# Side-chain changes in a nanobody against a putative phage head-tail adaptor

A tryptophan on a β-strand marked the site studied here, a patch of strands and loops on a putative phage head-tail adaptor. The binder was a 121-residue nanobody. All structures and outcomes came from computational prediction, and none was measured.

Target sequence: MADNRSAGSLYYKVALYKREMVSDGMGNEVGQWVEQFQTRAEFIHLRGGESVLAARLQGKHTQVIRVRNSSNTRLISTDWMLRDVRTGKSFNIRDIEHEVNRQFISLTCESGVATG

Starting nanobody: QVQLVESGGGLVQAGGSLRLSCAASGFTLSFASSYWYRQAPGKEREWVAAISPGNGNTRYADSVKGRFTISRDNAKNTVYLQMNSLKPEDTAVYYCNVLLFQSRSGHSDYWGQGTQVTVSA

In silico complex, binder last:
């Protein structure tokens, strides 16, 4: 059996999107989210830190999402976004941490209502 | 102002067909990733189909593959879901969803209000 963090803990499926500027054919450039790849992920439950509480008071929801370290996931940057394929819930990627053992990458993500 | 207006839902007998429409305004649909989702009573919302920006590559959930077709008409700024060989288990509220770039580091999910599809035995 592989290590205890392989298939059993990575049962969510997520899509990763890069921000790209493309021509609209009329002389303008527009942004779009372009799906780069899909991968399995672990959604890690966060408990009661001050930063988590502050984000919730602002209507934000912080989610740590863990993916396997691969040639695809090493391309993720903080100006990408991530989407849970099953539910359609979208997350901004705010921080990227390569774990010490180099098998996983942890993404600190946010979702929620933008404040006006 | 971004708007998504769904239409085409209704009551249909099993084996029948229905075409859903999602008319978009306030942005150019061909530059957004577009999706259909559905939610049956008492169940979580589930993904049905997707169409990519630009080239229009399509993807489908296994439960609808071969029966449903997502398409986009760029001139009408509308995405469609053609549903054939309908089954009672396809009964749900169907939602149009787009993923739209909004800011340098942000994104926007836009959802329609949903259209009811009811498939009788």
């Amino acid at each position: 059996m592989a290590d205890n963090r392989s298939a059993g803990s990575l049962y969510y499926k997520v899509a990763l999107y890069k921000r790209e500027m493309v021509s609209d054919g009329m002389g303008n450039e527009v942004g779009q989210w372009v799906e780069q790849f899909q991968t399995r992920a672990e959604f890690i439950h966060l408990r009661g830190g001050e930063s988590v509480l502050a984000a919730r008071l602002q209507g934000k929801h912080t989610q740590v999402i863990r993916v396997r370290n691969s040639s695809n996931t090493r391309l993720i940057s903080t100006d990408w976004m991530l989407r849970d394929v099953r539910t359609g819930k979208s997350f901004n990627i705010r921080d990227i941490e390569h774990e010490v053992n180099r098998q996983f990458i942890s993404l600190t993500c946010e979702s929620g209502v933008a404040t006006g | 102002q971004v708007q998504l207006v769904e239409s085409g839902g209704g009551l249909v007998q099993a084996g029948g067909s229905l075409r859903l429409s999602c008319a978009a305004s306030g942005f150019t649909l061909s530059f957004a990733s577009s999706y259909w989702y559905r939610q049956a009573p008492g169940k979580e919302r589930e993904w049905v189909a997707a169409i990519s920006p630009g080239n229009g590559n399509t993807r489908y959930a296994d439960s609808v593959k071969g029966r449903f077709t997502i398409s986009r008409d760029n001139a009408k700024n509308t995405v469609y879901l053609q549903m054939n060989s309908l089954k009672p288990e396809d009964t749900a509220v169907y939602y149009c969803n787009v993923l739209l770039f909004q800011s340098r580091s942000g994104h926007s999910d836009y959802w329609g209000q949903g259209t009811q599809v009811t498939v009788s035995a």

Residues were numbered sequentially along each chain, without an antibody numbering scheme. In the starting model, the nanobody's CDR3 loop lay against the target's W33, M81 and R83. CDR1 reached the target's Y17, V22 and V30, and framework residues met its loop around R86. Each candidate was made from the best design so far, called the template, and compared with it. All changes were in the nanobody.

## 1. F31G + G106R

For F31G + G106R, the model expected binding to fall. In CDR1, F31 had packed against the target's V22, D24 and V30, while G106 in CDR3 only grazed its W33 and N92. The candidate could not be placed reliably. Either the lost ring or the added bulk and charge could have been responsible.

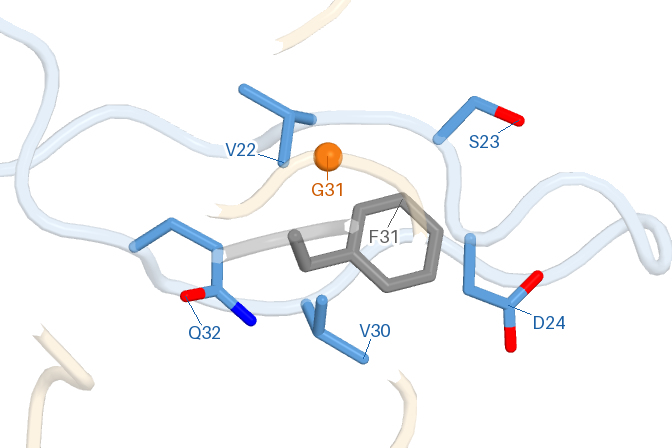
F31G near target V22, D24 and V30, with the old side chain in gray, the new in orange and target residues in blue. Here and below, any dashes link polar atoms that lie close in one sampled model; the text counts only contacts that most of the models share.

## 2. L99P + F101Y

Given L99P + F101Y, predicted binding was diminished. Both positions were in CDR3, where L99 had rested on the target's Y17, W33 and M81, and F101 on its R19, G31, Q32 and W33. No dependable pose emerged. Proline restricts the backbone and tyrosine adds a hydroxyl, but their effects were not separated.

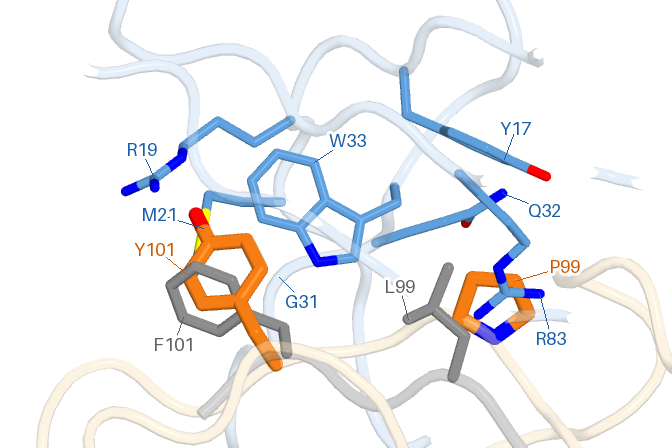
L99P + F101Y with target Y17, R19, Q32 and W33.

## 3. N97F + F101V

Predicted affinity following N97F + F101V turned out much lower. N97, at the base of CDR3, had hydrogen-bonded to the target's R83, which a phenylalanine side chain cannot do. Valine also offered far less surface than F101 had laid against the target's R19 and W33. The pose was uncertain, and either loss may have mattered.

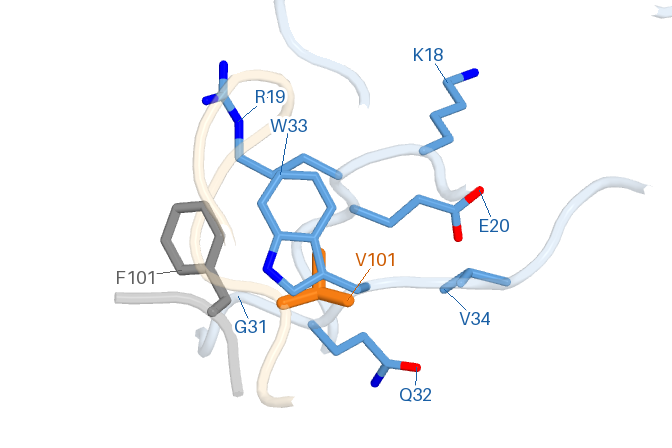
F101V laid onto the earlier design's pose, near target R19, G31, Q32 and W33.

## 4. L99S

When L99S was introduced into the template, modelled binding was greatly weakened, with no reliable pose. This single change put a small polar side chain where leucine had met the target's Y17, W33 and M81. The result suggested that these aromatic and methionine side chains needed a nonpolar partner of adequate size.

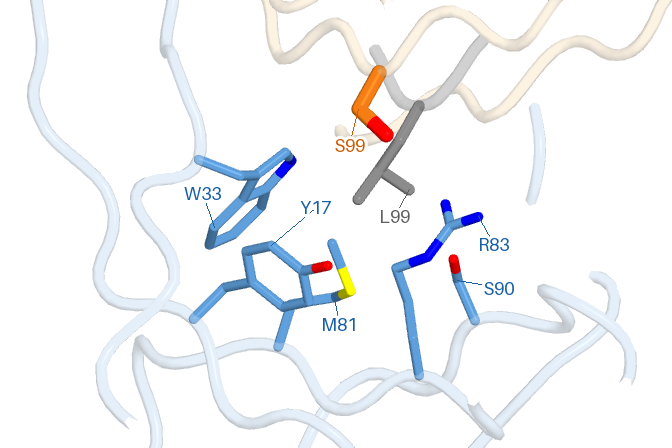
L99S facing target Y17, W33 and M81.

## 5. L100R

For L100R, the model expected binding to drop. L100 in CDR3 had made only marginal contact with the target's W33, so lost packing did not readily explain why the pose became uncertain. Arginine may have disturbed the loop between L99 and F101.

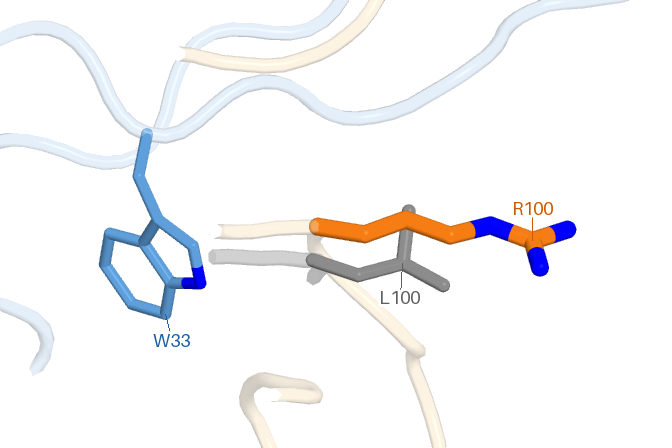
L100R beside target W33.

## 6. R59N

Given R59N, predicted binding was essentially unaltered. R59 in CDR2 had formed a salt bridge with the target's E35, whereas asparagine made no persistent contact. Elsewhere, the nanobody's H107 gained packing against the target's V113. The salt bridge appeared dispensable, as solvent-exposed ion pairs often are. The starting design remained the template.

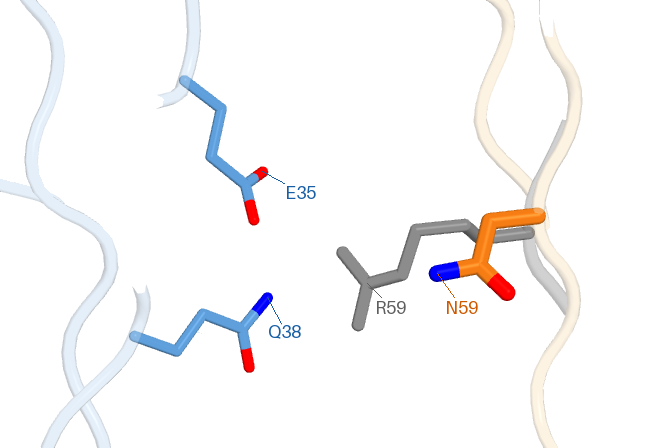
R59N near target E35 and Q38.

## 7. S33V

Predicted affinity following S33V turned out higher. This CDR1 position only brushed the target's Y17 and W33, both before and after the change, although the nanobody's framework Y37 gained a hydrogen bond to the target's R83. Valine may have suited the aromatic neighbors or steadied its own strand, but the local contacts did not explain the gain. S33V was carried forward.

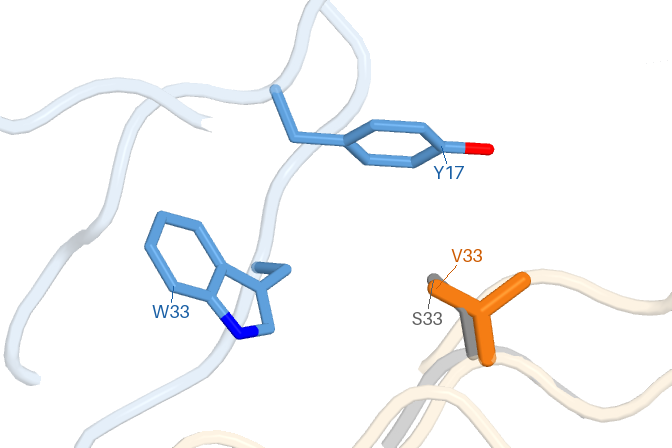
S33V beside target Y17 and W33.

## 8. F31S + F101L

When F31S + F101L was introduced, modelled binding was greatly weakened. The pair removed one aromatic ring from the target's V22, D24 and V30, and another from its R19 and G31 to W33. The model found no convincing arrangement. Leucine kept position 101 nonpolar, but its adequacy could not be judged alongside F31S.

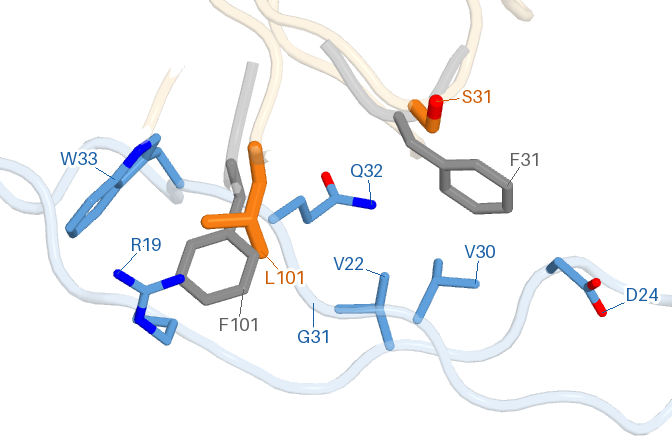
F31S + F101L with target R19, V22, V30 and W33.

## 9. N97Y + S108D

For N97Y + S108D, the model expected binding to fall sharply. N97 had hydrogen-bonded to the target's R83, and S108 in CDR3 had both packed against and hydrogen-bonded to its W33. The candidate's placement was unreliable. Both aromatic replacements of N97 had now fared poorly, possibly through crowding, but each came with a second change, here a negative charge beside the tryptophan.

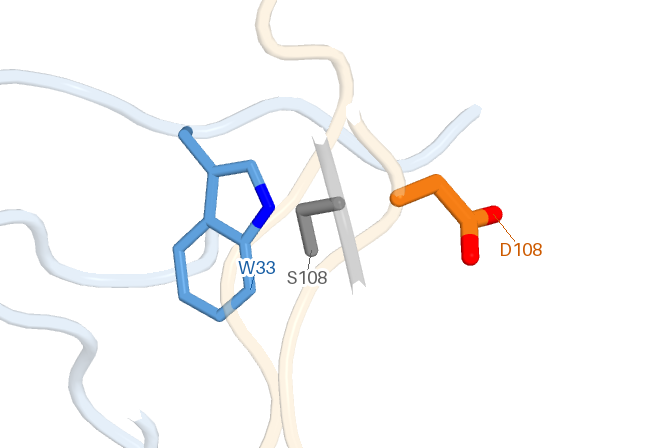
S108D laid onto the earlier design's pose, beside target W33.

## 10. R59N + L99E

Given R59N + L99E, predicted binding was greatly diminished, and the pose was poorly defined. Removing R59's salt bridge to the target's E35 had been neutral in candidate 6, which pointed to L99E as the likelier cause. Burying a carboxylate against the target's Y17, W33 and M81 would be costly, even with its R83 nearby.

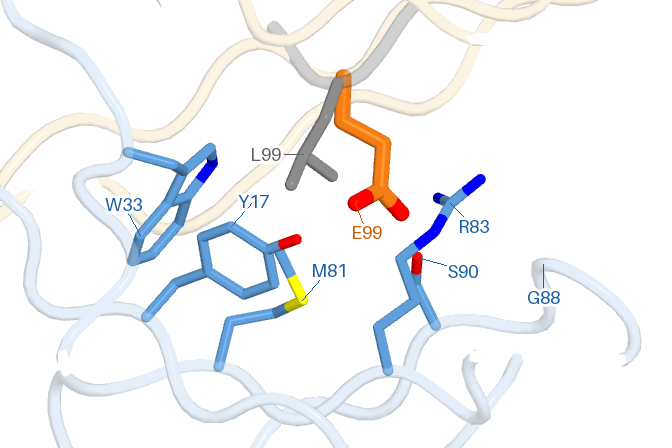
L99E laid onto the earlier design's pose, near target Y17, W33, M81 and R83.

## 11. F31Y + H107F

Predicted affinity following F31Y + H107F turned out much higher. In this template, H107 of CDR3 had only skimmed the target's N92, G112 and V113, whereas phenylalanine packed against its W33, M81, S90, F91 and N92. Y31 kept contact with the target's V22 and V30 but not D24.

Elsewhere, the nanobody's S105 gained a backbone hydrogen bond to target N92, R59 packed against target E35, and F101 lost contact with target Q32. A nonpolar ring plausibly suited the surface around the target's M81, but neither change was tested alone. Both were carried forward.

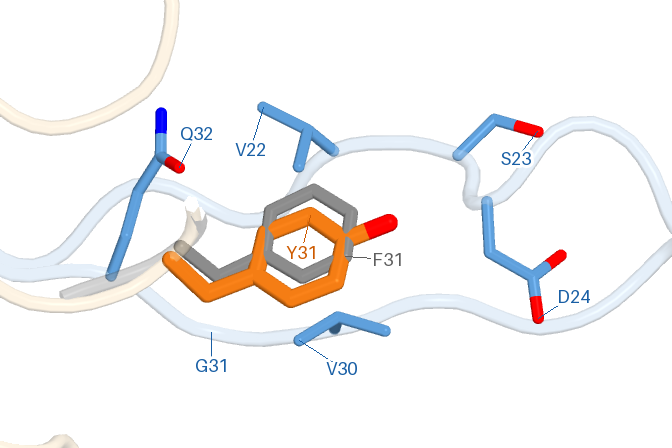
F31Y near target V22, D24 and V30.

## 12. F107R

When F107R was introduced, modelled binding was greatly weakened. Arginine made no lasting contact with the target's W33, M81 or S90 to N92, where phenylalanine had packed. The nanobody's V33 also lost packing on target Y17 and W33, although L99 gained contact with that Y17. This single change indicated that the patch favored a nonpolar ring over a flexible, charged chain.

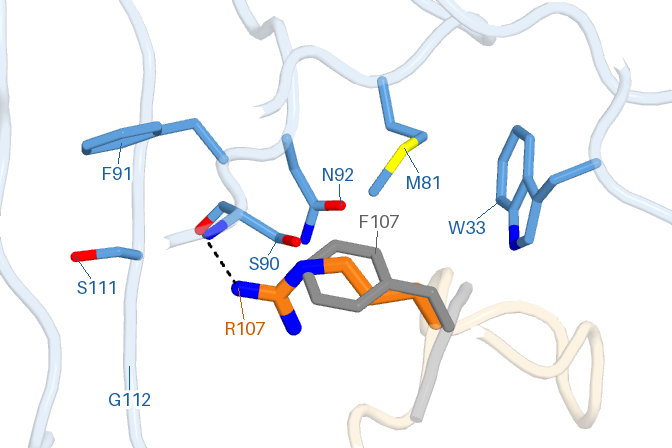
F107R with target W33, M81, S90, F91 and N92.

## 13. L99V + F107G

For L99V + F107G, the model expected binding to fall steeply. In the template, L99 and F107 both lay against the target's W33 and M81. Shortening one side chain and removing the other probably left that surface poorly covered, and no trustworthy pose was obtained. The cost of valine alone remained unknown.

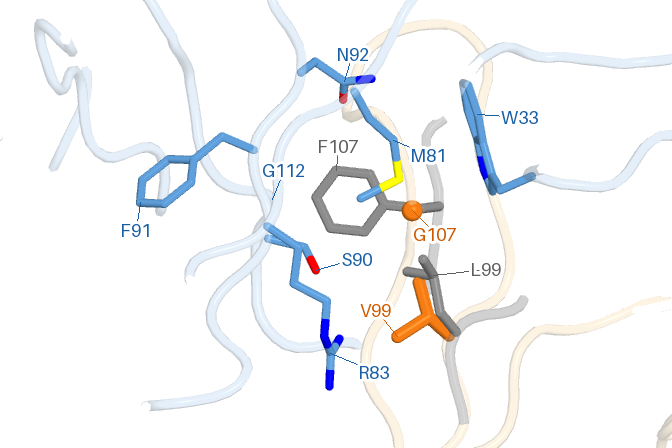
L99V + F107G laid onto the earlier design's pose, near target W33, M81 and F91.

## 14. S105K

Given S105K, predicted binding was about the same. The backbone hydrogen bond from this CDR3 position to the target's N92 persisted, consistent with a contact that did not rely on the side chain. Lysine added packing on target V113, and the nanobody's F101 regained target Q32, without evident benefit. The template kept serine.

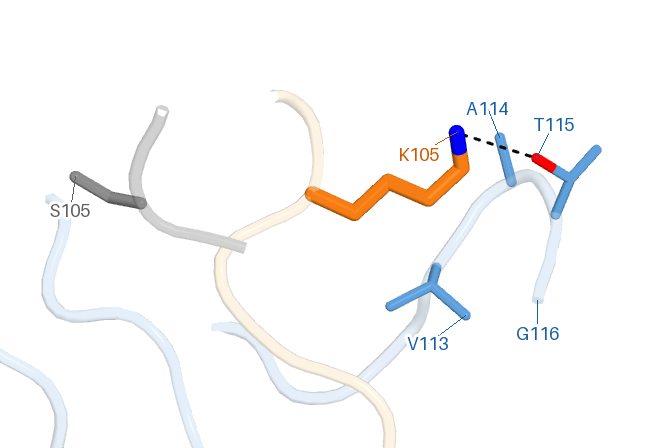
S105K near target V113 to G116, with the old binder laid onto the new pose.

## 15. Y31L

Predicted affinity following Y31L turned out lower. Tyrosine had covered the target's V22 and V30, while leucine reached only V30. An aromatic ring appeared better able to span the valines, consistent with the poorer candidates that had carried glycine or serine here.

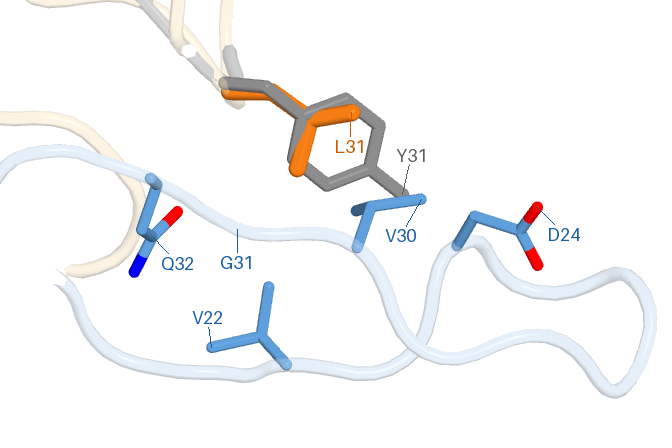
Y31L facing target V22 and V30.

## 16. S30R + Y35F

When S30R + Y35F was introduced, modelled binding was improved. In CDR1, S30 had lightly touched the target's Q32, and arginine made no stable contact. F35 kept the packing of Y35 on target R83 but lost its hydrogen bond to target Y17. The nanobody's F101 again met target Q32.

Removing a hydroxyl may have eased burial of the ring, but the contacts gave no clear explanation and neither change could be credited alone. Both were carried forward.

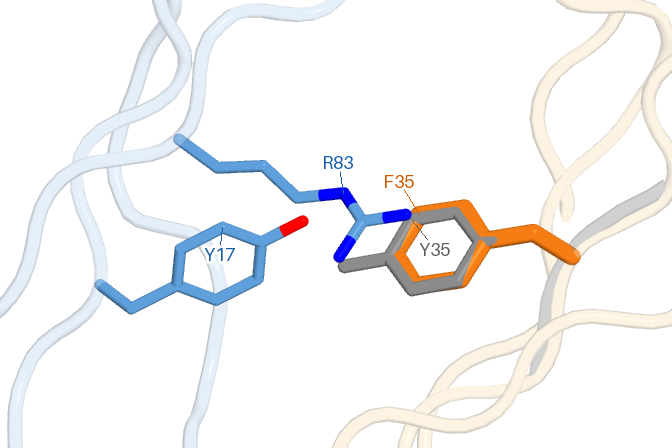
Y35F with target Y17 and R83.

## 17. L99R + F101V

For L99R + F101V, the model expected a large fall in binding and could not settle on a pose. Arginine brought positive charge to leucine's place against the target's Y17, W33 and M81, close to its R83. Valine removed the ring that had lain on target R19 and G31 to W33. Both changes plausibly disrupted packing around the tryptophan.

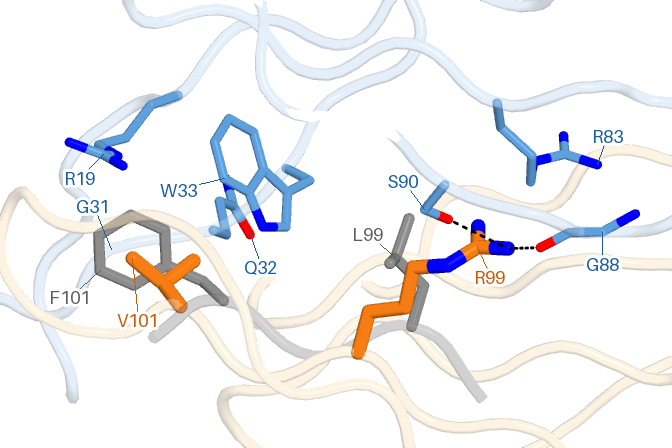
L99R + F101V with target R19, Q32, W33 and R83.

## Final design and preferences of the site

Candidate 16 was the best design, carrying S30R + F31Y + S33V + Y35F + H107F. Its interface was modelled with confidence, and its predicted binding was far better than that of the starting nanobody.

Final nanobody: QVQLVESGGGLVQAGGSLRLSCAASGFTLRYAVSFWYRQAPGKEREWVAAISPGNGNTRYADSVKGRFTISRDNAKNTVYLQMNSLKPEDTAVYYCNVLLFQSRSGFSDYWGQGTQVTVSA

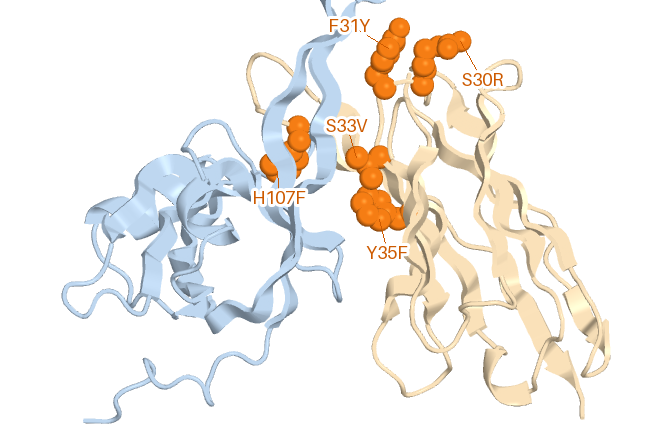
The final complex, with the target in pale blue, the nanobody in pale orange and side chains that differ from the start as orange spheres.

The predictions favored nonpolar coverage of the target's Y17, W33 and M81. The clearest evidence was for leucine at nanobody position 99 and phenylalanine at 107, which extended the packing to target S90, F91 and N92. They also favored valine at nanobody position 33 and an aromatic ring at 31, across target V22 and V30. F101 seemed worth keeping against target R19 and W33, although it was never changed alone.

In the final model, the target's R83 was held by hydrogen bonds from the nanobody's Y37 and N97, a salt bridge from D109 and packing from F35. The nanobody's E44 paired with target R86. Of these nanobody residues, Y37, E44 and D109 were never varied. Positions 59 and 105 each tolerated the substitution tried alone there.

The predictions argued against small or charged side chains at nanobody positions 99 and 107, a nonaromatic residue at 31, and arginine at 100. Less firmly, they disfavored bulky rings at position 97, beside the target's R83.